# Nanobody substitutions against a CopG family transcriptional regulator

The helical site on this bacterial CopG family transcriptional regulator mixes aromatic rings with many acidic side chains and a few basic ones. A binder has to cover the rings without leaving the neighbouring charges cut off from both water and a partner.

Target sequence: MAVIDLIAKELEMEPNELLQESLKIYLARRLIKVETEIFRIAKRHGVKEVSELDSRIREGIVSEKEAFEDYFALDHLEAEKERISKSLEKL

Starting nanobody, the first baseline: EVQLVESGGGLVQAGGSLRLFCAASGFTDSNTAAAWLRQAPGKRREWVALILNVLGIFYADSVKDRFTISRDNAKNTVSLQMNSLKPEDTAIYFCARWGSDGRILWGQGTQVTVSS

Predicted starting complex, target first:
């Protein structure tokens, strides 16, 4: 008997219900962490909203090694945000 | 472990062209974001070209319309085509990529020297 079946029985839940809720909570927590880091980077560069940072990147304002590293990280975080959001839509 | 190796540098006359390559080894990675930077003697390392996963392709003003960054995901390589080279393009050129562990991976650099 799989662990999820045992726990679902203890919680008086269907195993699929427990799985669905657990995945939602896990993905939501990851999304919050990613969004928090995006905002932390945005604040470091003096923008109020993430959309302002996107505009500055598209205008070619990246000129310093440290700013480059933050824009590189932002690109990664935006891709991760999209991946997590798509996964949440499948639940 | 992922390692980056730059190649294609050398000596070229002003007005000439070179193509730099950056090969990654160790594994395939869905993160395709990469950059070329350069450092001339006595100067800070400066960004030259970016090929980002989400945000697109960008060039520093000093190289716009002369340099082209591209990637070949099948070969896990990023390249920089440099045309109409000028003596001020003389520098060590570095490739950088965003690693799957969240760190920026750096190559060792390749020398480009443009003679007048």
């Amino acid at each position: 008997m799989a662990v999820i079946d045992l726990i679902a029985k203890e919680l008086e839940m269907e195993p699929n219900e427990l799985l669905q809720e657990s995945l939602k909570i896990y993905l939501a927590r990851r999304l919050i962490k990613v969004e928090t880091e995006i905002f932390r980077i945005a604040k470091r560069h003096g923008v109020k909203e993430v959309s302002e940072l996107d505009s500055r990147i598209r205008e070619g304002i990246v000129s310093e090694k440290e700013a480059f590293e933050d824009y590189f990280a932002l690109d990664h975080l935006e891709a991760e945000k999209e991946r997590i959001s798509k996964s949440l839509e499948k639940l | 472990e992922v390692q980056l190796v730059e190649s294609g540098g050398g000596l070229v006359q002003a007005g000439g062209s070179l193509r730099l390559f950056c090969a990654a080894s160790g594994f395939t990675d869905s993160n395709t974001a990469a950059a070329w930077l350069r450092q001339a003697p006595g100067k800070r390392r400066e960004w030259v070209a970016l090929i980002l996963n989400v945000l697109g392709i960008f060039y520093a003003d000093s190289v716009k319309d002369r340099f082209t960054i591209s990637r070949d995901n099948a070969k896990n390589t990023v390249s920089l085509q440099m045309n109409s080279l000028k003596p001020e393009d003389t520098a060590i050129y570095f490739c950088a990529r965003w690693g799957s562990d969240g760190r920026i991976l750096w190559g060792q650099g390749t020398q480009v020297t443009v003679s007048s």

All structures and binding outcomes here are computed predictions, not experimental measurements. Numbering is sequential along each chain and follows no antibody scheme. Substitutions are always in the nanobody, and each mutant is compared with the baseline, the best design so far.

## Asn53His, Trp98Tyr

Histidine goes in place of Asn53 (CDR2), which has a backbone hydrogen bond to target Asp75. Tyrosine goes in place of Trp98 (CDR3), which lies against target Phe72, Ala73 and His76 and hydrogen-bonds to that histidine.

With both in place, the target is predicted to be engaged about as well as by the baseline, which stays. Both positions keep their contacts except the His76 hydrogen bond, suggesting that a smaller ring can do the packing.

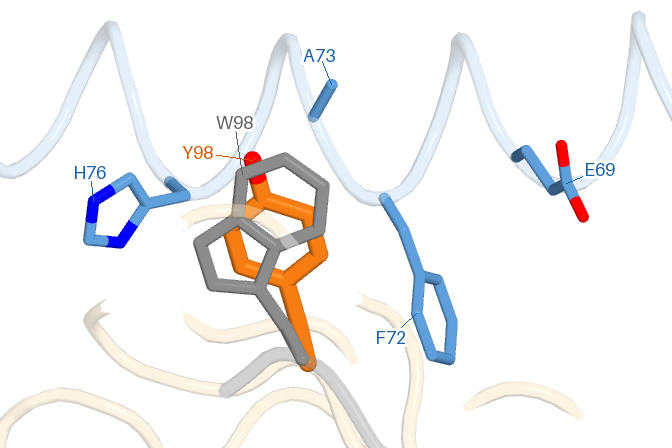
Tyrosine (orange, new) in place of Trp98 (gray, old), with target Glu69, Phe72, Ala73 and His76 (blue). In every panel, a dashed line is a polar contact in that particular model; the discussion ignores those that don't recur across predictions.

## Ser30Arg, Leu50Met, Leu52Tyr, Ile104Phe

This mutant has arginine in place of Ser30 (CDR1), methionine for Leu50 and tyrosine for Leu52 (CDR2), and phenylalanine for Ile104 (CDR3). The serine grazes target Arg83, while the others cover target Phe68, Glu69, Phe72 and Asp75.

Basically, the set pushes predicted binding downward. No reliable pose emerges, though the larger side chains may crowd the target's rings.

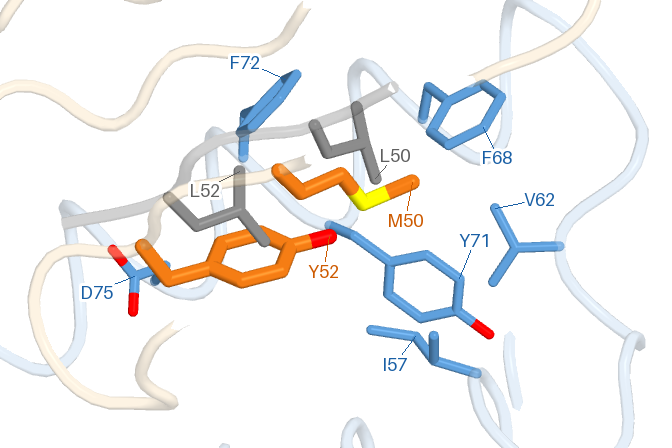
Tyrosine for Leu52 and methionine for Leu50, with target Phe68, Tyr71, Phe72 and Asp75.

## Ala33Ser, Leu52Asp, Val54Thr, Arg97Lys

Serine replaces Ala33 (CDR1), aspartate Leu52, threonine Val54 (CDR2) and lysine Arg97 (CDR3). The valine meets target Asp75, Glu78 and Ala79; the others touch target Phe72, the arginine only faintly.

Following these substitutions, the nanobody is expected to bind more weakly. Its placement is uncertain, but polar groups plausibly suit the phenylalanine surface poorly.

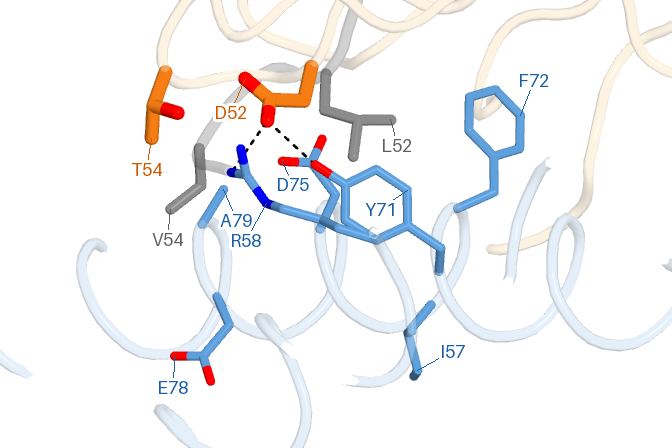
Aspartate for Leu52 and threonine for Val54, with target Phe72, Asp75, Glu78 and Ala79.

## Ala33Ile, Leu52Tyr, Phe58Met, Arg97Ala

Around target Phe72, isoleucine goes in place of Ala33, tyrosine of Leu52 and alanine of Arg97. Methionine replaces Phe58 (CDR2), which rests on target Ile57.

Evaluated computationally, the combination hurts binding. Without a dependable pose, contacts cannot explain why.

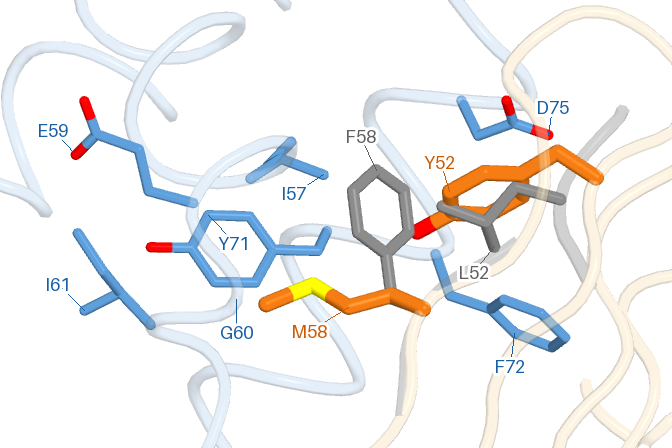
Tyrosine for Leu52 and methionine for Phe58, overlaid on the baseline pose, with target Ile57, Tyr71 and Phe72.

## Ala34Tyr, Ala35Tyr, Leu55Glu, Ala96Val

Tyrosines go in place of Ala34 and Ala35 (CDR1), glutamate of Leu55 (CDR2) and valine of Ala96 (CDR3). The first alanine skims target Phe72, the other two touch target Phe68, and the leucine contacts target Asp75.

The predicted consequence is weakened binding. The geometry is unresolved; crowding and repulsion between acids are both possible.

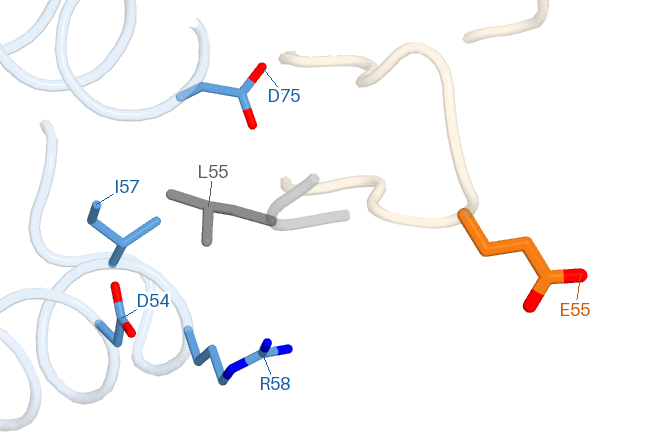
Glutamate for Leu55, overlaid on the baseline pose, with target Asp54, Ile57, Arg58 and Asp75.

## Ala34Pro, Leu52Tyr, Phe58Ile, Ala96Val

Proline replaces Ala34 and tyrosine Leu52, both near target Phe72. Isoleucine replaces Phe58 and valine Ala96, which touch target Ile57 and Phe68 respectively.

The set appears detrimental to modelled binding. No trustworthy pose results, and no single substitution can be blamed.

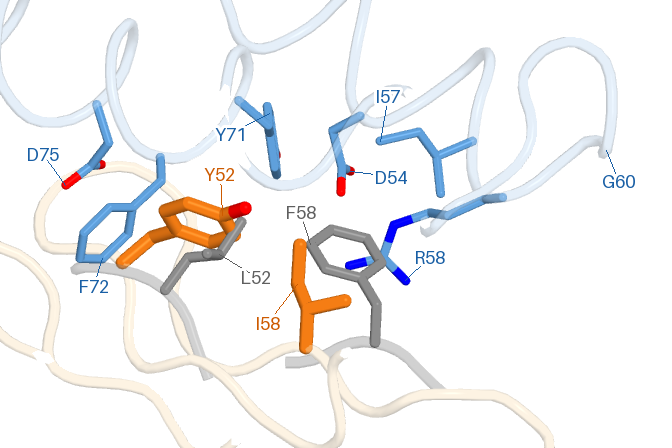
Tyrosine for Leu52 and isoleucine for Phe58, with target Ile57, Tyr71, Phe72 and Asp75.

## Phe58Trp

Tryptophan goes in place of Phe58, whose packing partner is target Ile57.

With it in place, the target is predicted to be engaged far better, and this mutant becomes the baseline. The larger ring reaches target Phe68 as well as Ile57, and seems to reseat the interface. Nanobody Trp47 gains target Phe68 and Glu69, and nanobody Leu50 gains target Tyr71, while nanobody Ala35, Leu37 and Trp106 leave target Phe68.

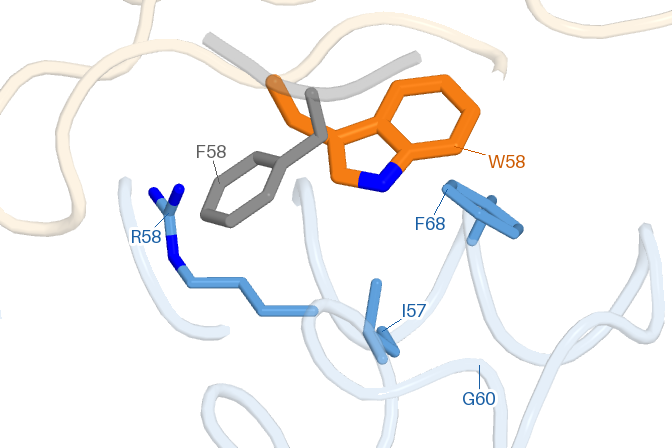
Tryptophan for Phe58, with target Ile57, Arg58, Gly60 and Phe68.

## Asn53Arg

Arginine goes in place of Asn53, which now touches target Ala79 besides its backbone bond to target Asp75.

Basically, this pushes computed binding downward. The contacts are unchanged and do not explain the loss, though the new charge finds no partner here.

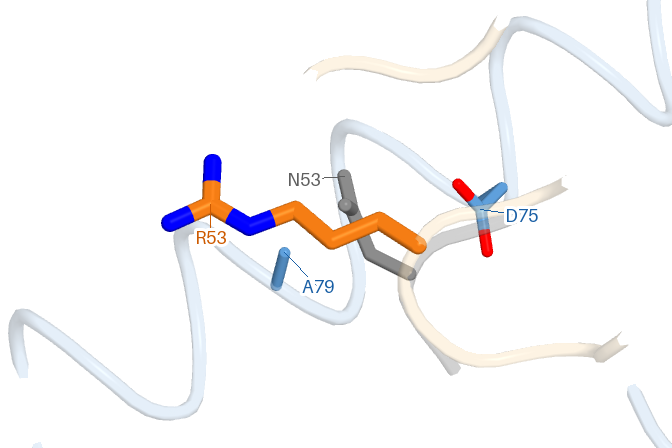
Arginine for Asn53, with target Asp75 and Ala79.

## Gly99Leu

Leucine goes in place of Gly99 (CDR3), which has no lasting target contact.

Following this substitution, the nanobody is predicted to bind more weakly. Leucine finds no partner either, so the effect is probably indirect. CDR2 gains some packing, but losses include the hydrogen bond from nanobody Trp98 to target His76.

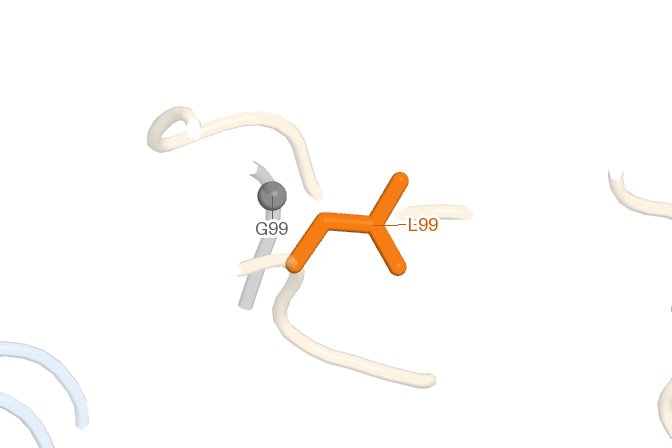
Leucine for Gly99, with no target residue near enough to draw.

## Gly56Glu

Glutamate goes in place of Gly56 (CDR2), which brushes target Arg58.

Evaluated in the model, it hurts binding greatly, leaving no credible pose despite the nearby opposite charge. The loop may need glycine's small size or backbone freedom.

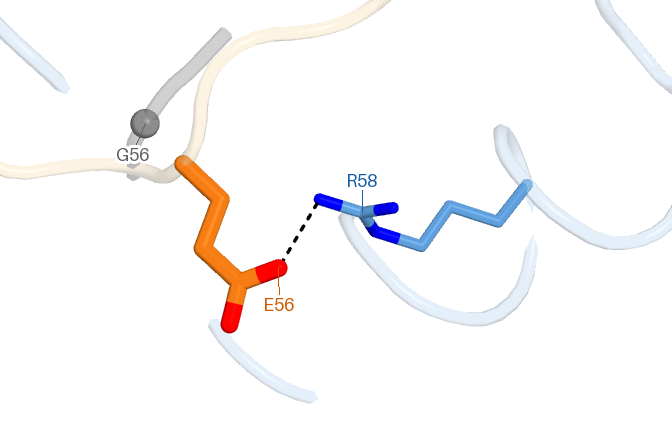
Glutamate for Gly56, with target Arg58.

## Asp29Asn, Leu50Ser, Asn53Gly, Gly56Glu

Asparagine replaces Asp29 (CDR1), salt-bridged to target Arg83, and serine replaces Leu50, which covers target Phe68 and Tyr71. Glycine replaces Asn53, by target Asp75 and Ala79, and glutamate replaces Gly56, by target Arg58.

The computed consequence is much weaker binding, with no settled pose. The glutamate, damaging alone, could be enough to explain it.

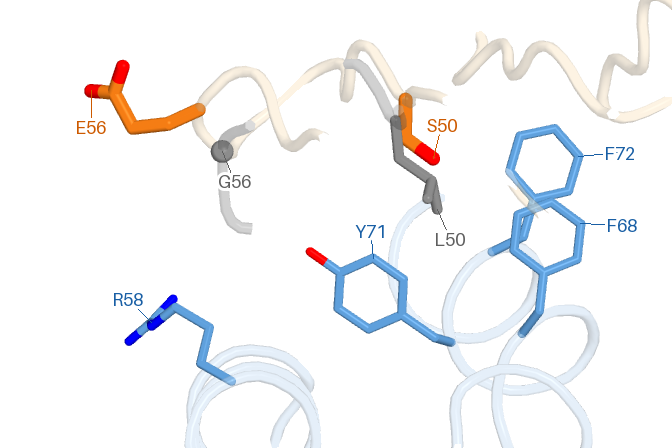
Serine for Leu50 and glutamate for Gly56, with target Arg58, Phe68, Tyr71 and Phe72.

## Leu52Ala, Asn53Asp, Leu55Ser, Arg97Lys

Alanine goes in place of Leu52, aspartate of Asn53, serine of Leu55 and lysine of Arg97. The first three positions contact target Asp75, both leucines meet target Tyr71, and the arginine grazes target Phe72.

The set appears severely detrimental to predicted binding. The pose is uncertain; lost leucine packing and an acid beside target Asp75 are plausible causes.

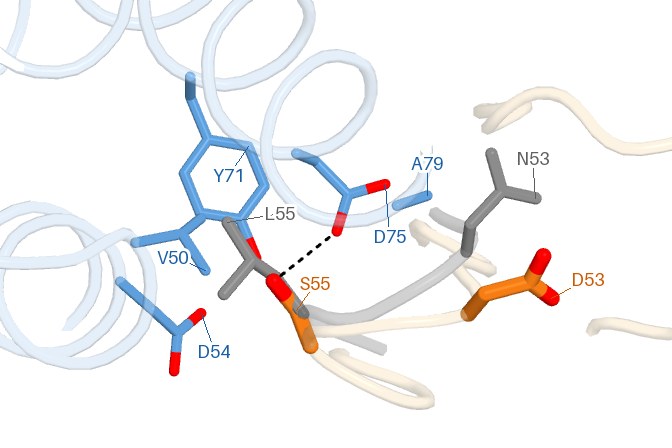
Serine for Leu55 and aspartate for Asn53, with target Asp54, Tyr71, Asp75 and Ala79.

## Asn53Arg, Trp58Arg, Trp98Pro, Ser100Asp

Arginines go in place of Asn53, by target Asp75 and Ala79, and Trp58, on target Ile57 and Phe68. Proline replaces Trp98, on target Ala73 and His76, and aspartate replaces Ser100 (CDR3), which lacks a stable contact.

With these in place, the target is predicted to be engaged better, and the mutant becomes the baseline. Nanobody Arg53 hydrogen-bonds to target His76 and forms a salt bridge with target Glu80, while nanobody Arg58 pairs with target Asp54. The proline lies against target Phe72 and His76, and the aspartate just reaches target Arg30.

The salt bridges may outweigh repulsion from nearby target Arg83 and Arg58. Since arginine at 53 is unfavorable alone, its value seems to depend on the accompanying substitutions.

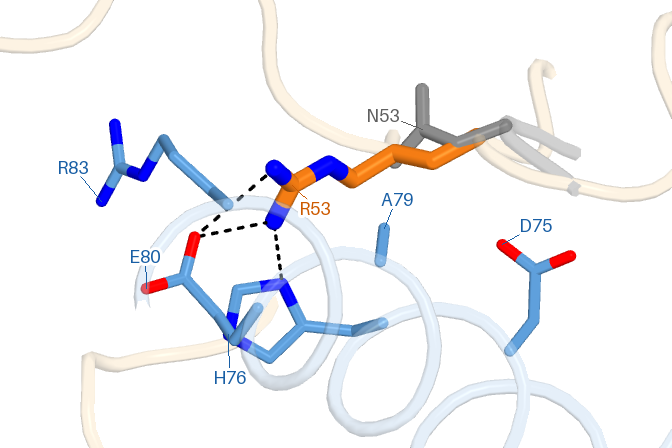
Arginine for Asn53, with target Asp75, His76, Ala79, Glu80 and Arg83.

## Leu50Val, Leu52Val, Pro98Ser, Gly99Trp

Valines go in place of Leu50 and Leu52, which together cover target Phe68, Tyr71 and Phe72. Serine replaces Pro98 and tryptophan Gly99, both in contact with target His76.

Basically, these push predicted binding sharply downward. Nanobody Val50 loses target Phe68, nanobody Val52 loses target Phe72, and neither CDR3 position holds target His76. Valine is probably too short here, though its effect is not isolated.

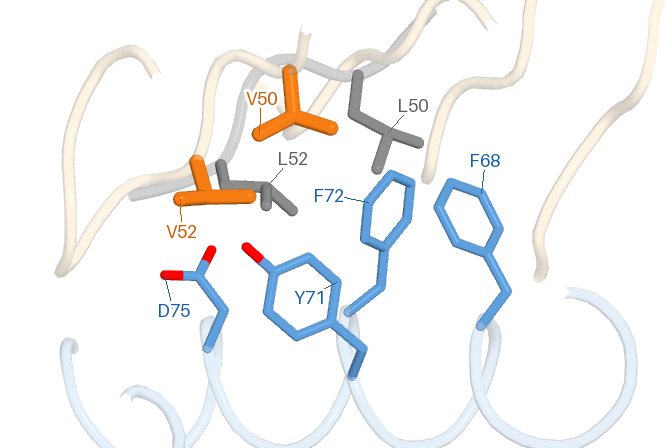
Valines for Leu50 and Leu52, with target Phe68, Tyr71, Phe72 and Asp75.

## Ala35Pro, Leu52Ser, Arg53Ser, Arg58Lys

Proline replaces Ala35 and serine Leu52, both against the target's rings. Serine replaces Arg53 and lysine Arg58, the partners of target Glu80 and Asp54 respectively.

Following these substitutions, the nanobody is expected to bind far more weakly. It cannot be placed reliably, perhaps because packing and charge pairing suffer together.

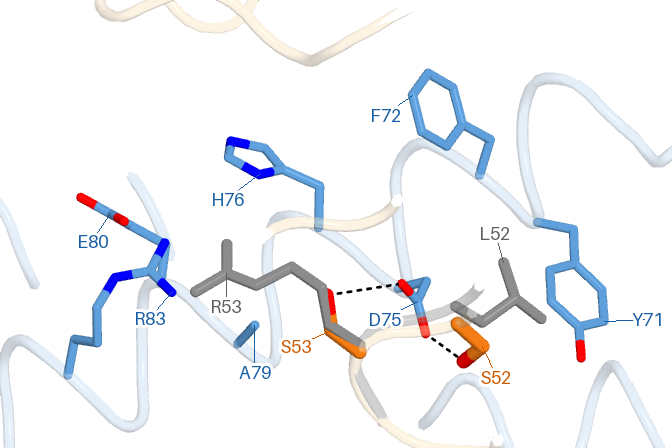
Serines for Arg53 and Leu52, with target Tyr71, Phe72, His76 and Glu80.

## Arg97Lys, Gly99Leu

Lysine goes in place of Arg97, which skims target Phe72, and leucine in place of Gly99, which now has a backbone hydrogen bond to target His76.

Evaluated computationally, the pair helps binding and joins the baseline. Both new residues touch the target only lightly, but nanobody Asp100 gains a salt bridge to target Arg30. Nanobody Asn31 and Trp47 pick up target His76 and Glu64 respectively, while nanobody Asp29 loses both its bridge to target Arg83 and its proximity to acidic target Glu80.

The loops may have shifted. The same leucine is unfavorable on the earlier baseline, so context probably matters.

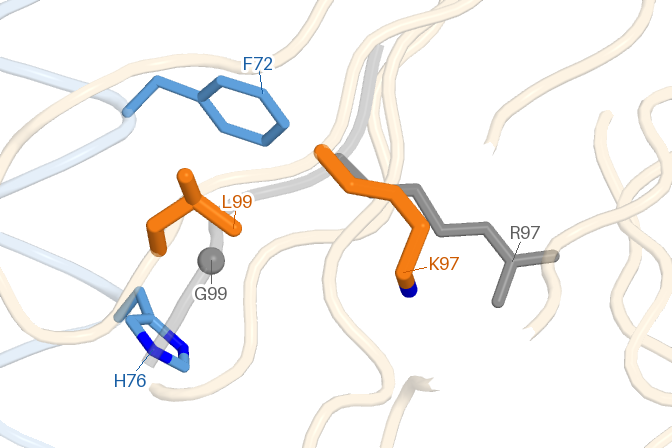
Leucine for Gly99 and lysine for Arg97, with target Phe72 and His76.

## Leu50Ile, Lys97Arg

Isoleucine goes in place of Leu50, on target Phe68, and arginine in place of Lys97, which brushes target Phe72.

The predicted consequence is weakened binding. Isoleucine adds contact with target Phe72, but nanobody Asn31 leaves target His76 and nanobody Asp29 again nears target Glu80. These indirect costs may exceed the packing gain.

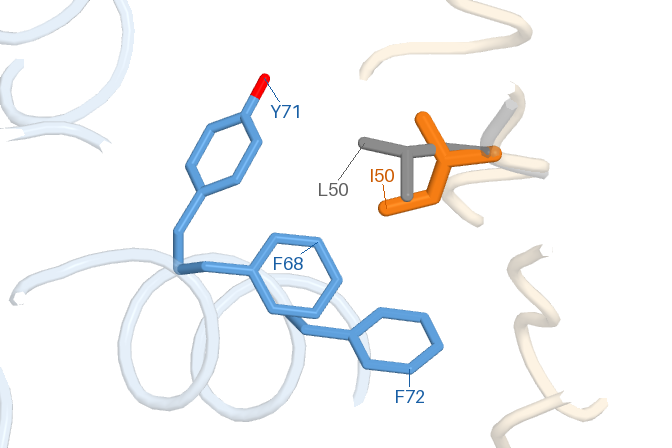
Isoleucine for Leu50, with target Phe68, Tyr71 and Phe72.

## Arg58Pro, Asp100Gly

Proline goes in place of Arg58, paired with target Asp54, and glycine in place of Asp100, bonded to target Arg30 and His76.

The pair appears strongly detrimental to modelled binding. Proline only grazes target Ile57 and glycine holds nothing, so the lost salt bridges are a likely cause.

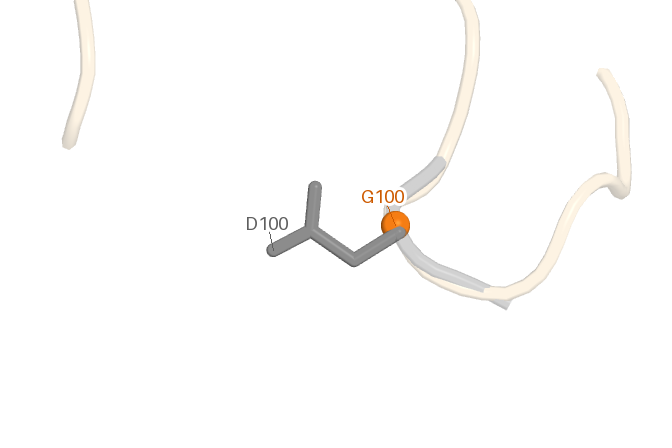
Glycine for Asp100, with the baseline laid onto the mutant's pose and no target residue near enough to draw.

## The final design and what the target wants

The best design carries Arg53, Arg58, Lys97, Pro98, Leu99 and Asp100. It is predicted to bind far better than the start, with a confidently modelled interface.

Final sequence: EVQLVESGGGLVQAGGSLRLFCAASGFTDSNTAAAWLRQAPGKRREWVALILRVLGIRYADSVKDRFTISRDNAKNTVSLQMNSLKPEDTAIYFCAKPLDDGRILWGQGTQVTVSS

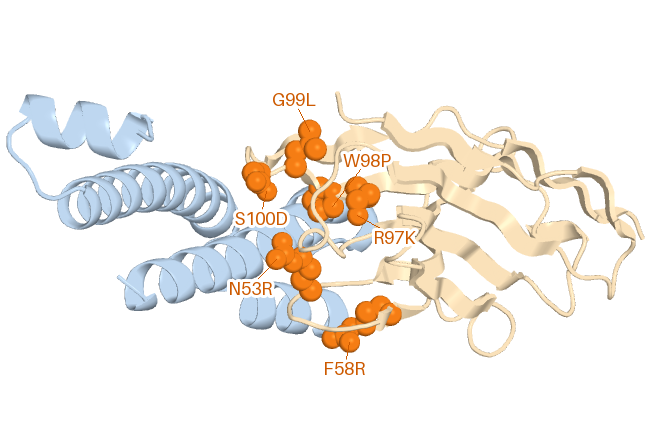
The final complex, target pale blue and nanobody pale orange, with side chains changed from the start as orange spheres.

The predictions favor a nonpolar centre, with nanobody Leu50, Leu52, Leu55, Pro98 and Ile104, plus framework Leu37, Trp47 and Trp106, covering target Phe68, Tyr71 and Phe72. Backbone hydrogen bonds tie nanobody positions 53 to 55 to target Asp75.

Around this centre they favor complementary charges in combination: nanobody Arg53, Arg58 and Asp100 facing target Glu80, Asp54 and Arg30 respectively. Tryptophan also serves at nanobody position 58, apparently through packing.

They disfavor glutamate in place of Gly56, removing the charges at nanobody positions 58 and 100 together, and replacing the CDR2 leucines, although those leucines are only ever changed alongside other residues. Substitutions at nanobody positions 53 and 99 are best judged together with their neighbours.